The binder covered a mostly helical face of its target, a Rha family transcriptional regulator from Pseudomonadota. A greasy strip of leucine, isoleucine and phenylalanine ran through the middle of this surface, with arginines and glutamates around it, so both nonpolar and charged side chains had partners to find. No structure or outcome here was measured: each variant was judged from a computed model of the complex, and whether any of them binds in reality is unknown.

Target sequence: MKNPSASTVIDRMGGTGRVARICEVSSASVSQWRLKGIPAARRQFLQLLRPEAFREESDGDGRSIPPDDGWYTLRR

Starting antibody, heavy and light variable domains: VH: EVQLLESGGGLVQPGGSLRLSCAASGFTFSNSAMSWVRQAPGKGLEWVSTIFPNGGITYDAESVKGRFTISRDNSKNTLYLQMNSLRAEDTAVYYCAKFVSSSSSYYGGNSIDPWGQGTLVTVSS VL: QSALTQPRSVSGSPGQSVTISCTGTRSDVGDLEFVSWYQQHPGKAPKVIIYDVSRRPSGVPDRFSGSKSGNTASLTISGLQAEDEADYYCSAPGPSRTLFGGGTKVTVL

This is the structural model for those sequences.
Amino acid sequence: MKNPSASTVIDRMGGTGRVARICEVSSASVSQWRLKGIPAARRQFLQLLRPEAFREESDGDGRSIPPDDGWYTLRR
Amino acid sequence: EVQLLESGGGLVQPGGSLRLSCAASGFTFSNSAMSWVRQAPGKGLEWVSTIFPNGGITYDAESVKGRFTISRDNSKNTLYLQMNSLRAEDTAVYYCAKFVSSSSSYYGGNSIDPWGQGTLVTVSS
Amino acid sequence: QSALTQPRSVSGSPGQSVTISCTGTRSDVGDLEFVSWYQQHPGKAPKVIIYDVSRRPSGVPDRFSGSKSGNTASLTISGLQAEDEADYYCSAPGPSRTLFGGGTKVTVL
Repeated sequence: MKNPSASTVIDRMGGTGRVARICEVSSASVSQWRLKGIPAARRQFLQLLRPEAFREESDGDGRSIPPDDGWYTLRR
Repeated sequence: EVQLLESGGGLVQPGGSLRLSCAASGFTFSNSAMSWVRQAPGKGLEWVSTIFPNGGITYDAESVKGRFTISRDNSKNTLYLQMNSLRAEDTAVYYCAKFVSSSSSYYGGNSIDPWGQGTLVTVSS
Repeated sequence: QSALTQPRSVSGSPGQSVTISCTGTRSDVGDLEFVSWYQQHPGKAPKVIIYDVSRRPSGVPDRFSGSKSGNTASLTISGLQAEDEADYYCSAPGPSRTLFGGGTKVTVL
């Protein structure tokens, strides 16, 4: 099992623009996070909001799926 | 059963200090983000301070920054609020508040469940 | 100095529906995907009744529902009952603060 990349977390959270609004930073900053990692304070905040965005990727079929409750908003 | 019990409130003069405590049980305290939220008599809820599981990350409301310090002792399952340079406007019921634990939920970690019963702080001459 | 705007009060007769709005500014709220609603009876601690815009915790009656449109989240109480008379607060997260609305008093006529 592997920890997801910053880019994977950002995509699971709904993409660069949405994460920028949630974190109150520029889209350019979030784009840099895809390359350099999410800053610790912002990562703790995003983990609080959506811990499932930080789930390790499954081996085999390549997907970790959160419970289907119909309100989960990643990639919506 | 998750329980939060605040203590340490009381009557204090302006400029004084108090330390509030919140004893926590029934969950993995070290994995939870915790906050203090206050409510002045007859007024609404006001966020005071948050401490994340990484104890080096804290945030304070502007109205208390530099005067109040949130802290935690994970070995004692206890949240603290050190309140210095108290002012009359700090008079409120102070609630200990637990964010929904990231280790127990796939979502909803920004919501607060449960709240403690509160401890009253009165700052008066 | 709340960043989330709620009406001061709403009222309804038993069995009717009431709706409470919670409007954020663009700079303070982002997408409003993380709005929570809290019910507070006099002398009691607040209790979460809606989280993540529209989700109900276990034990909260289904007559409580949440929604959002644009920068406005809404709490609707259908089938209004006497015990629903309370103060209601919306809340939204921020990266360096937690926001609360000013609160709305619901009166059951």

Residues are numbered sequentially along each chain. In the starting model, heavy F52, N54 and I57 lay over target A41, Q44, F45 and L48, while heavy F99 and N110 reached L48 and L49. The light chain contributed nonpolar contacts through F34, P93 and P95, and Y51 rested against target W71. Three light-chain salt bridges completed the interface: D31 with target R21, D52 with R50, and R97 with E24. This design was the first baseline.

The first variant carried the light-chain change R55→K, in the second CDR loop, where R55 had no steady contact with the target. Predicted binding was essentially unchanged, and the baseline was retained. K55 also found no steady partner, although the pose shifted. Exchanging one positive side chain for another away from the contacts probably left little to gain or lose.

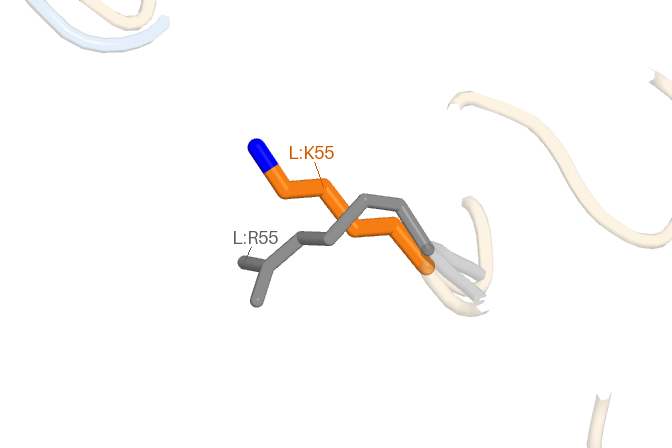
Light R55→K, with the old binder laid onto the new pose, the old side chain in gray and the new one in orange; no target residue, which would be blue, is close enough to be drawn. Each close-up shows one of several predicted models, with close polar atoms joined by dashes; only those that persist from model to model count as bonds in the text.

One position earlier in the same loop, light S54→K replaced a small polar residue that also lacked a steady target contact. This variant underperformed the baseline in silico, so S54 was kept. The model did not settle on a pose reliable enough to show where K54 went, and the old contacts do not explain the loss.

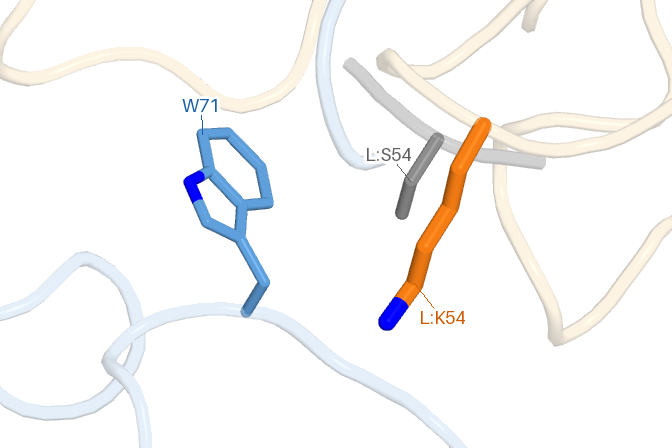
Light S54→K, with target W71 drawn.

The next variant combined heavy G109→V with light D52→Y and S54→G. Heavy G109 made marginal contact with target L48 and L49, light D52 formed the salt bridge with R50, and light S54 touched nothing steadily. Predicted binding was reduced, and the baseline did not move. No trustworthy pose was available. Loss of the negative charge facing R50 may have contributed, but the three changes could not be separated.

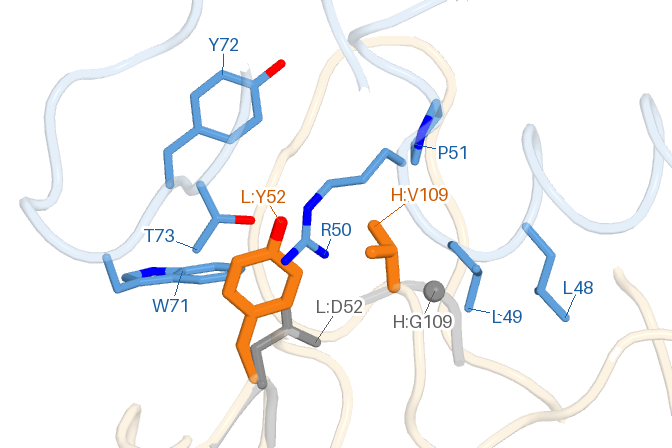
Light D52→Y and heavy G109→V laid onto the earlier design's pose, with target L48, L49, R50, P51, W71, Y72 and T73 drawn.

Light F34→V tested the aromatic residue of the first light-chain CDR, which lay against target I22, L49 and R50. The modelled interaction became weaker, and F34 stayed in the baseline. The new contacts could not be read with confidence. Valine is nonpolar too, but smaller, so it probably filled less of the space between these residues.

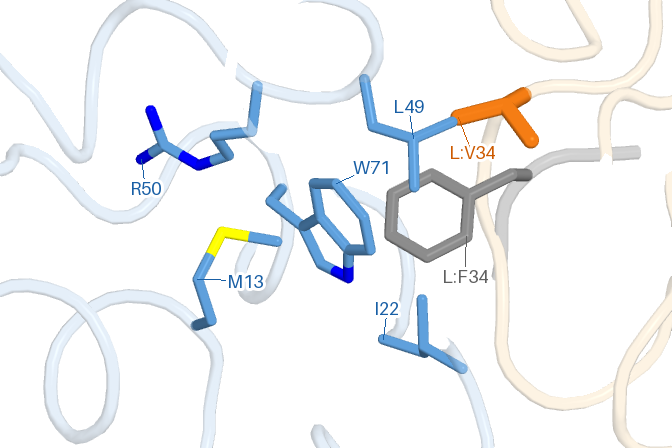
Light F34→V, with target M13, I22, L49, R50 and W71 drawn.

Three changes then came together: heavy Y107→S, light F34→L and light P95→V. Heavy Y107 only grazed target D69, F34 held its contacts with I22, L49 and R50, and P95 lay against C23, E24, R42 and F45. The variant was predicted to diminish binding strongly, and all three changes were dropped. Without a dependable pose, the loss could not be assigned to any one of them, though two well-packed light-chain residues had been altered at once.

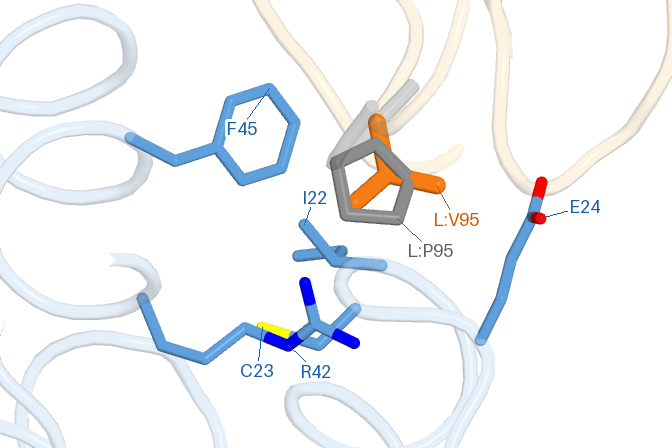
Light P95→V, with target I22, C23, E24, R42 and F45 drawn.

Light R97→Y removed the arginine that formed a salt bridge with target E24. Predicted binding fell by a large margin, and the baseline kept R97. No confident placement of Y97 emerged, but tyrosine carries no positive charge with which to answer E24, which is the likeliest reason for the drop.

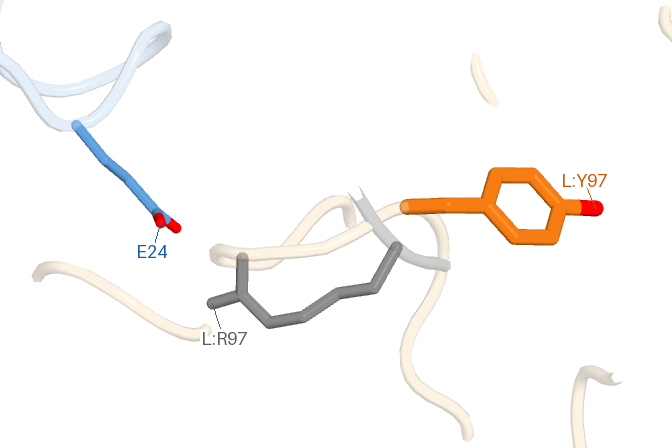
Light R97→Y laid onto the earlier design's pose, with target E24 drawn.

In the third heavy-chain CDR, G109→P changed a glycine that lightly touched target L48 and L49. The variant fell far behind the baseline in silico and was set aside. Its pose was too uncertain to interpret. Proline is much more rigid than glycine, so the loop may no longer have taken up the shape it had before.

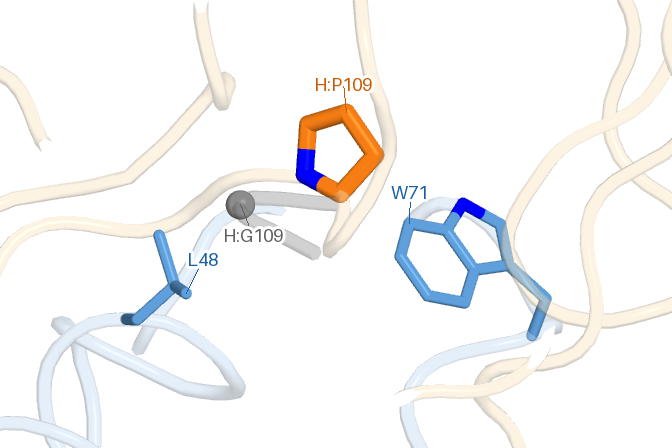
Heavy G109→P laid onto the earlier design's pose, with target L48 and W71 drawn.

Another triple variant joined heavy Y107→D to light D28→I and S54→L. Y107 had slight contact with target D69, D28 had slight contact with E24, and S54 had none that was steady. Predicted binding was about level with the baseline, which therefore stood. None of the three new side chains held a steady contact, while the unchanged light S27 moved against target R21 as the pose shifted. Since the original residues had contributed little, replacing them probably cost little.

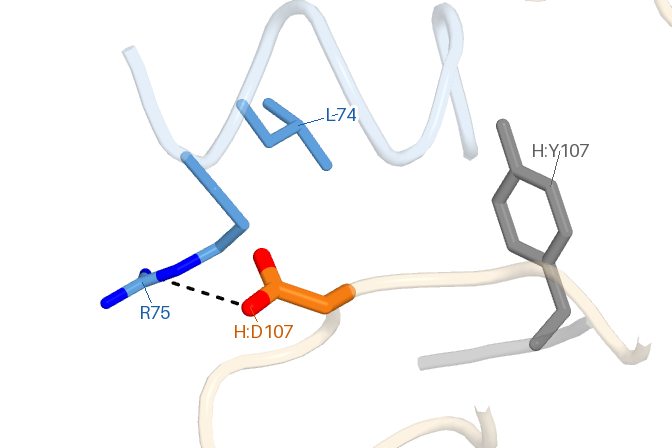
Heavy Y107→D, with the old binder laid onto the new pose and target L74 and R75 drawn.

Heavy I57→E was combined with light S27→H and F34→K. I57 lay on target A41 and Q44, F34 on I22, L49 and R50, and S27 had no steady contact in the baseline. The modelled interaction became far weaker, and none of the changes was carried forward. No reliable pose was obtained. Two nonpolar contact residues had become charged, which probably suited their surroundings poorly, although their separate effects remained unknown.

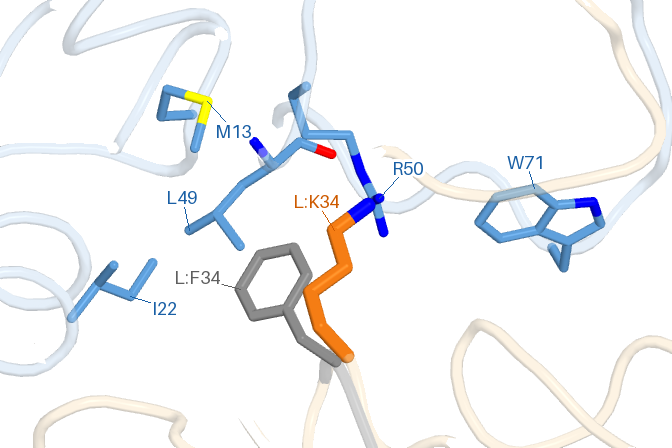
Light F34→K laid onto the earlier design's pose, with target M13, I22, L49, R50 and W71 drawn.

Light D31→R reversed the charge of a residue that had formed a salt bridge with target R21. This single change was predicted to boost binding by a large margin, and R31 entered the baseline. The new arginine paired with target E24 instead, while light R97 lost its own salt bridge with that glutamate. Opposite charges explain the new pairing, but not why exchanging one salt bridge for another should have helped so much.

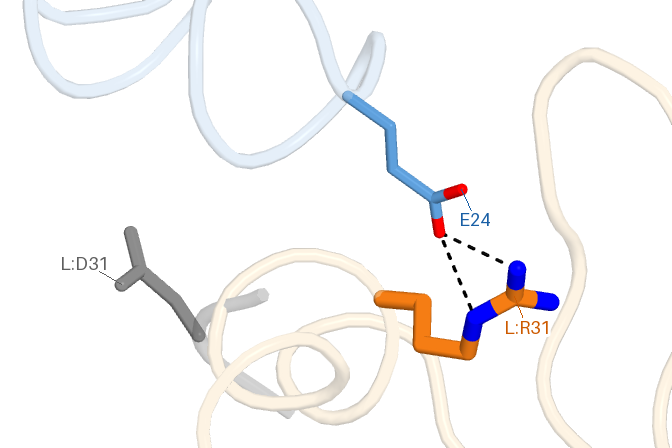
Light D31→R, with the old binder laid onto the new pose and target E24 drawn.

On this new baseline, heavy N54→G was combined with light V29→G and G94→R. N54 barely reached target Q44, V29 had no steady contact, and G94 only brushed F45. The variant outperformed the baseline in silico, and all three changes were kept. G54 made no steady contact and G29 made a slight one with R21, whereas R94 formed a salt bridge with E24. R31 left E24 and came to lie against R21, an unfavourable pairing of like charges, while light E33 gained a salt bridge with R21. The added positive charge beside E24 was a plausible source of the gain, but it was not tested alone.

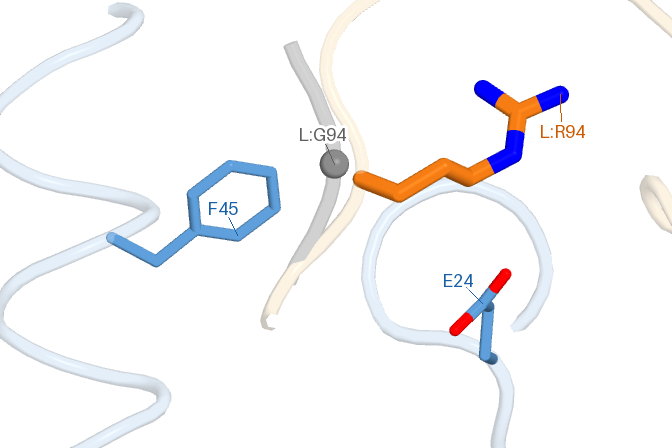
Light G94→R, with target E24 and F45 drawn.

The following variant held three light-chain changes: R31→Q, F34→W and D52→S. R31 lay close to target R21, F34 contacted I22, L49 and R50, and D52 formed its salt bridge with R50. Predicted binding was reduced, and the baseline remained in place. Q31 and S52 had no steady contacts, while W34 lay against M13, I22 and L49. Heavy Y107 gained a hydrogen bond to the backbone of P67, which evidently did not compensate. The lost charge pairing at D52 may have mattered, but the changes were not separated.

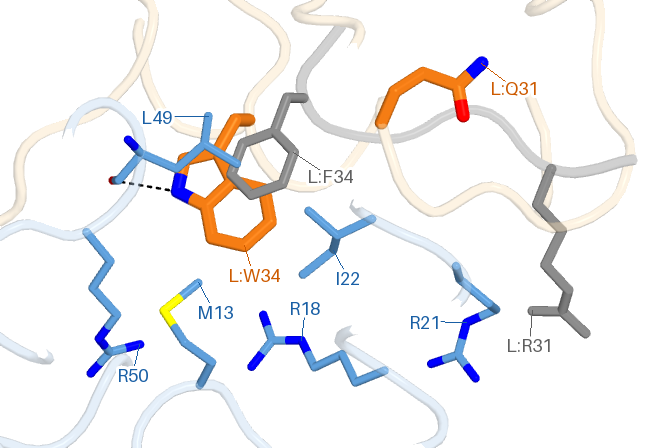
Light F34→W and R31→Q, with target M13, R18, R21, I22, L49 and R50 drawn.

Heavy Y59→R and S104→P were joined by light R55→K. Y59 had slight contact with target A41, S104 formed a hydrogen bond with E52, and R55 had no steady contact. Predicted binding dropped sharply, and the baseline was unaltered. R59 still only skimmed A41, P104 lay against Y72 without the former hydrogen bond, and K55 sat near the like charge of R50. The lost polar contact at E52 was one possible cause among three changes.

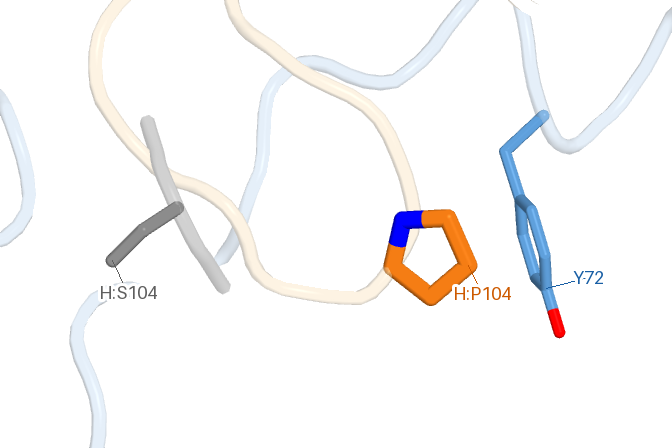
Heavy S104→P, with the old binder laid onto the new pose and target Y72 drawn.

Heavy S101→I was tested with light F34→L and R97→N. S101 lightly touched target L48 and P51, F34 covered I22, L49 and R50, and R97, again paired with E24 in this baseline, formed a salt bridge. The variant underperformed by a wide margin and was not adopted. L34 kept I22 and L49 but lost R50, while I101 and N97 had no steady contacts. Heavy I57 also left A41 and Q44, despite new heavy-chain contacts elsewhere. Losing the charge that answered E24 probably contributed, though the combination hid its share.

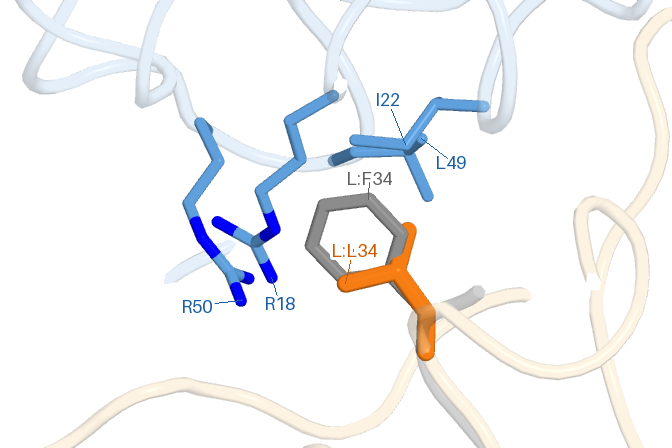
Light F34→L, with the old binder laid onto the new pose and target R18, I22, L49 and R50 drawn.

Light P95→A was made alone, at the residue lying against target C23, E24, R42 and F45. Predicted binding was reduced, and P95 was retained. A95 kept C23 and E24 and gained a backbone-to-backbone hydrogen bond with I22, but no longer packed against R42 or F45. The smaller side chain probably covered too little of the surface.

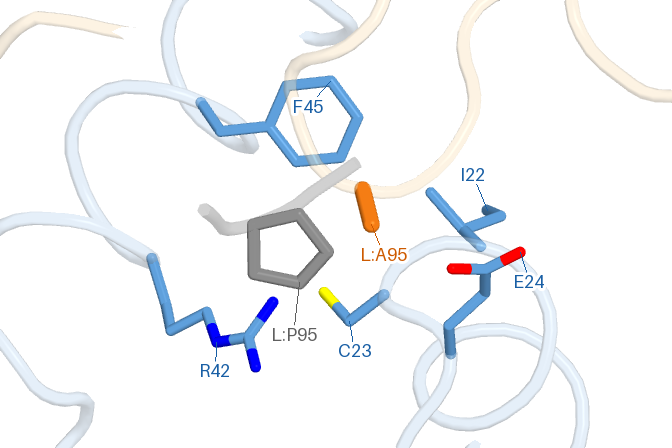
Light P95→A, with target I22, C23, E24, R42 and F45 drawn.

A further variant paired the light-chain change P95→Y with heavy I57→H and S103→V. P95 had the contacts just described, I57 lay on target A41 and Q44, and S103 made slight contact with L49 and E52. The modelled interaction was much weaker, leaving the baseline as before. The binder adopted a different pose: Y95 lay against R50 and D68, H57 against F45, and the backbone of V103 hydrogen-bonded to R43. The bulk of tyrosine may have been hard to accommodate at the original site, but no single change could be blamed.

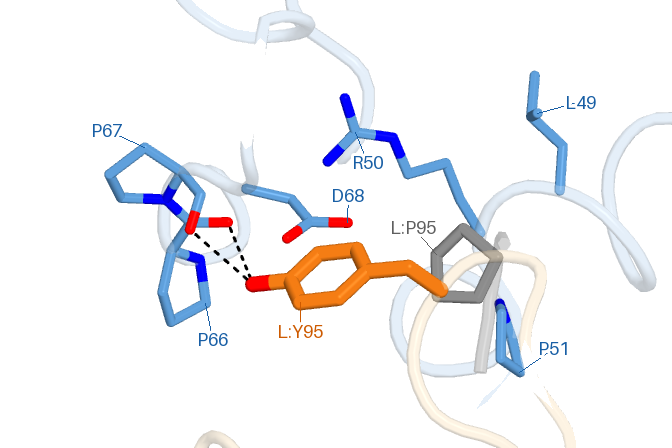
Light P95→Y, with the old binder laid onto the new pose and target L49, R50, P51, P66, P67 and D68 drawn.

Heavy S102→Y was combined with light G29→V and P93→L. S102 barely met target L49, G29 barely met R21, and P93 lay against F45 and L49. Predicted binding was again lower than that of the baseline, which was left unchanged. L93 kept both contacts and added L48, but Y102 and V29 had no steady ones. Light R31 returned to a salt bridge with E24, while E33 lost its salt bridge with R21. The extra nonpolar contact was evidently not enough, and the reason for the loss stayed unresolved.

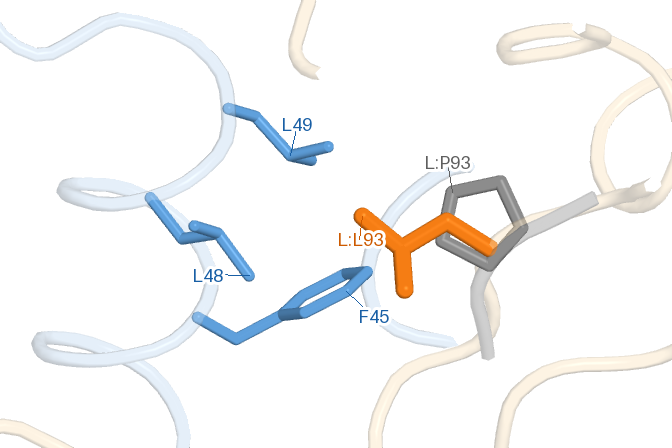
Light P93→L, with the old binder laid onto the new pose and target F45, L48 and L49 drawn.

The best design overall was therefore the baseline carrying light D31→R, V29→G and G94→R with heavy N54→G. It was predicted to bind far better than the starting antibody, and its modelled interface was held with moderate confidence.

Final antibody, heavy and light variable domains: VH: EVQLLESGGGLVQPGGSLRLSCAASGFTFSNSAMSWVRQAPGKGLEWVSTIFPGGGITYDAESVKGRFTISRDNSKNTLYLQMNSLRAEDTAVYYCAKFVSSSSSYYGGNSIDPWGQGTLVTVSS VL: QSALTQPRSVSGSPGQSVTISCTGTRSDGGRLEFVSWYQQHPGKAPKVIIYDVSRRPSGVPDRFSGSKSGNTASLTISGLQAEDEADYYCSAPRPSRTLFGGGTKVTVL

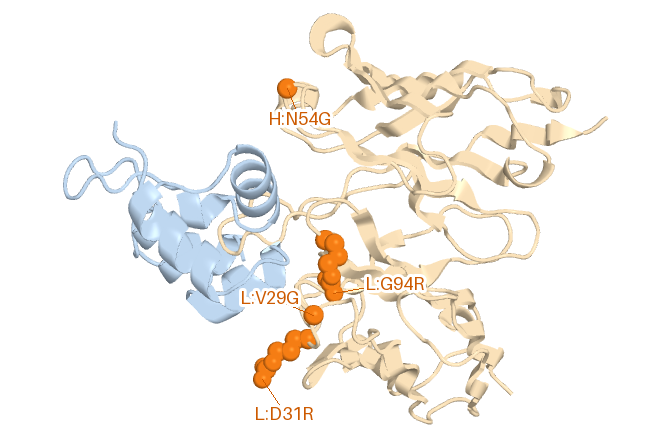
The whole final complex, with the target in pale blue, the binder in pale orange and the side chains that differ from the start as orange spheres.

Taken together, the predictions favoured a light chain that offered positive charge to target E24. R97 was the clearest case: tyrosine alone was strongly unfavourable there, and asparagine was too within a combination. R94 probably added to this arrangement, with the doubt that it arrived alongside two glycines. Arginine at light position 31 was strongly favoured over aspartate, although its partner varied between models. Negative charge was wanted elsewhere, with D52 facing R50 and E33 facing R21 and R18; both variants that replaced D52 did worse, but never through that change alone.

The greasy strip favoured compact nonpolar side chains that fitted it. Light F34 was best left as phenylalanine: valine alone weakened the prediction, and leucine, lysine and tryptophan appeared only in weaker combinations. Light P95 was similarly sensitive, since alanine alone was worse and the combinations with valine or tyrosine were much worse. Heavy I57 seemed to need a nonpolar side chain over A41 and Q44, as glutamate and histidine both occurred in strongly weakened variants, while heavy F52 lay on the same strip and was never varied.

In the third heavy-chain CDR, the predictions advised against proline at G109, and more tentatively against valine there or proline at S104. Positions without steady contacts were not all equally free: light R55 tolerated lysine when changed alone, whereas lysine at neighbouring S54 was unfavourable for reasons the contacts did not show.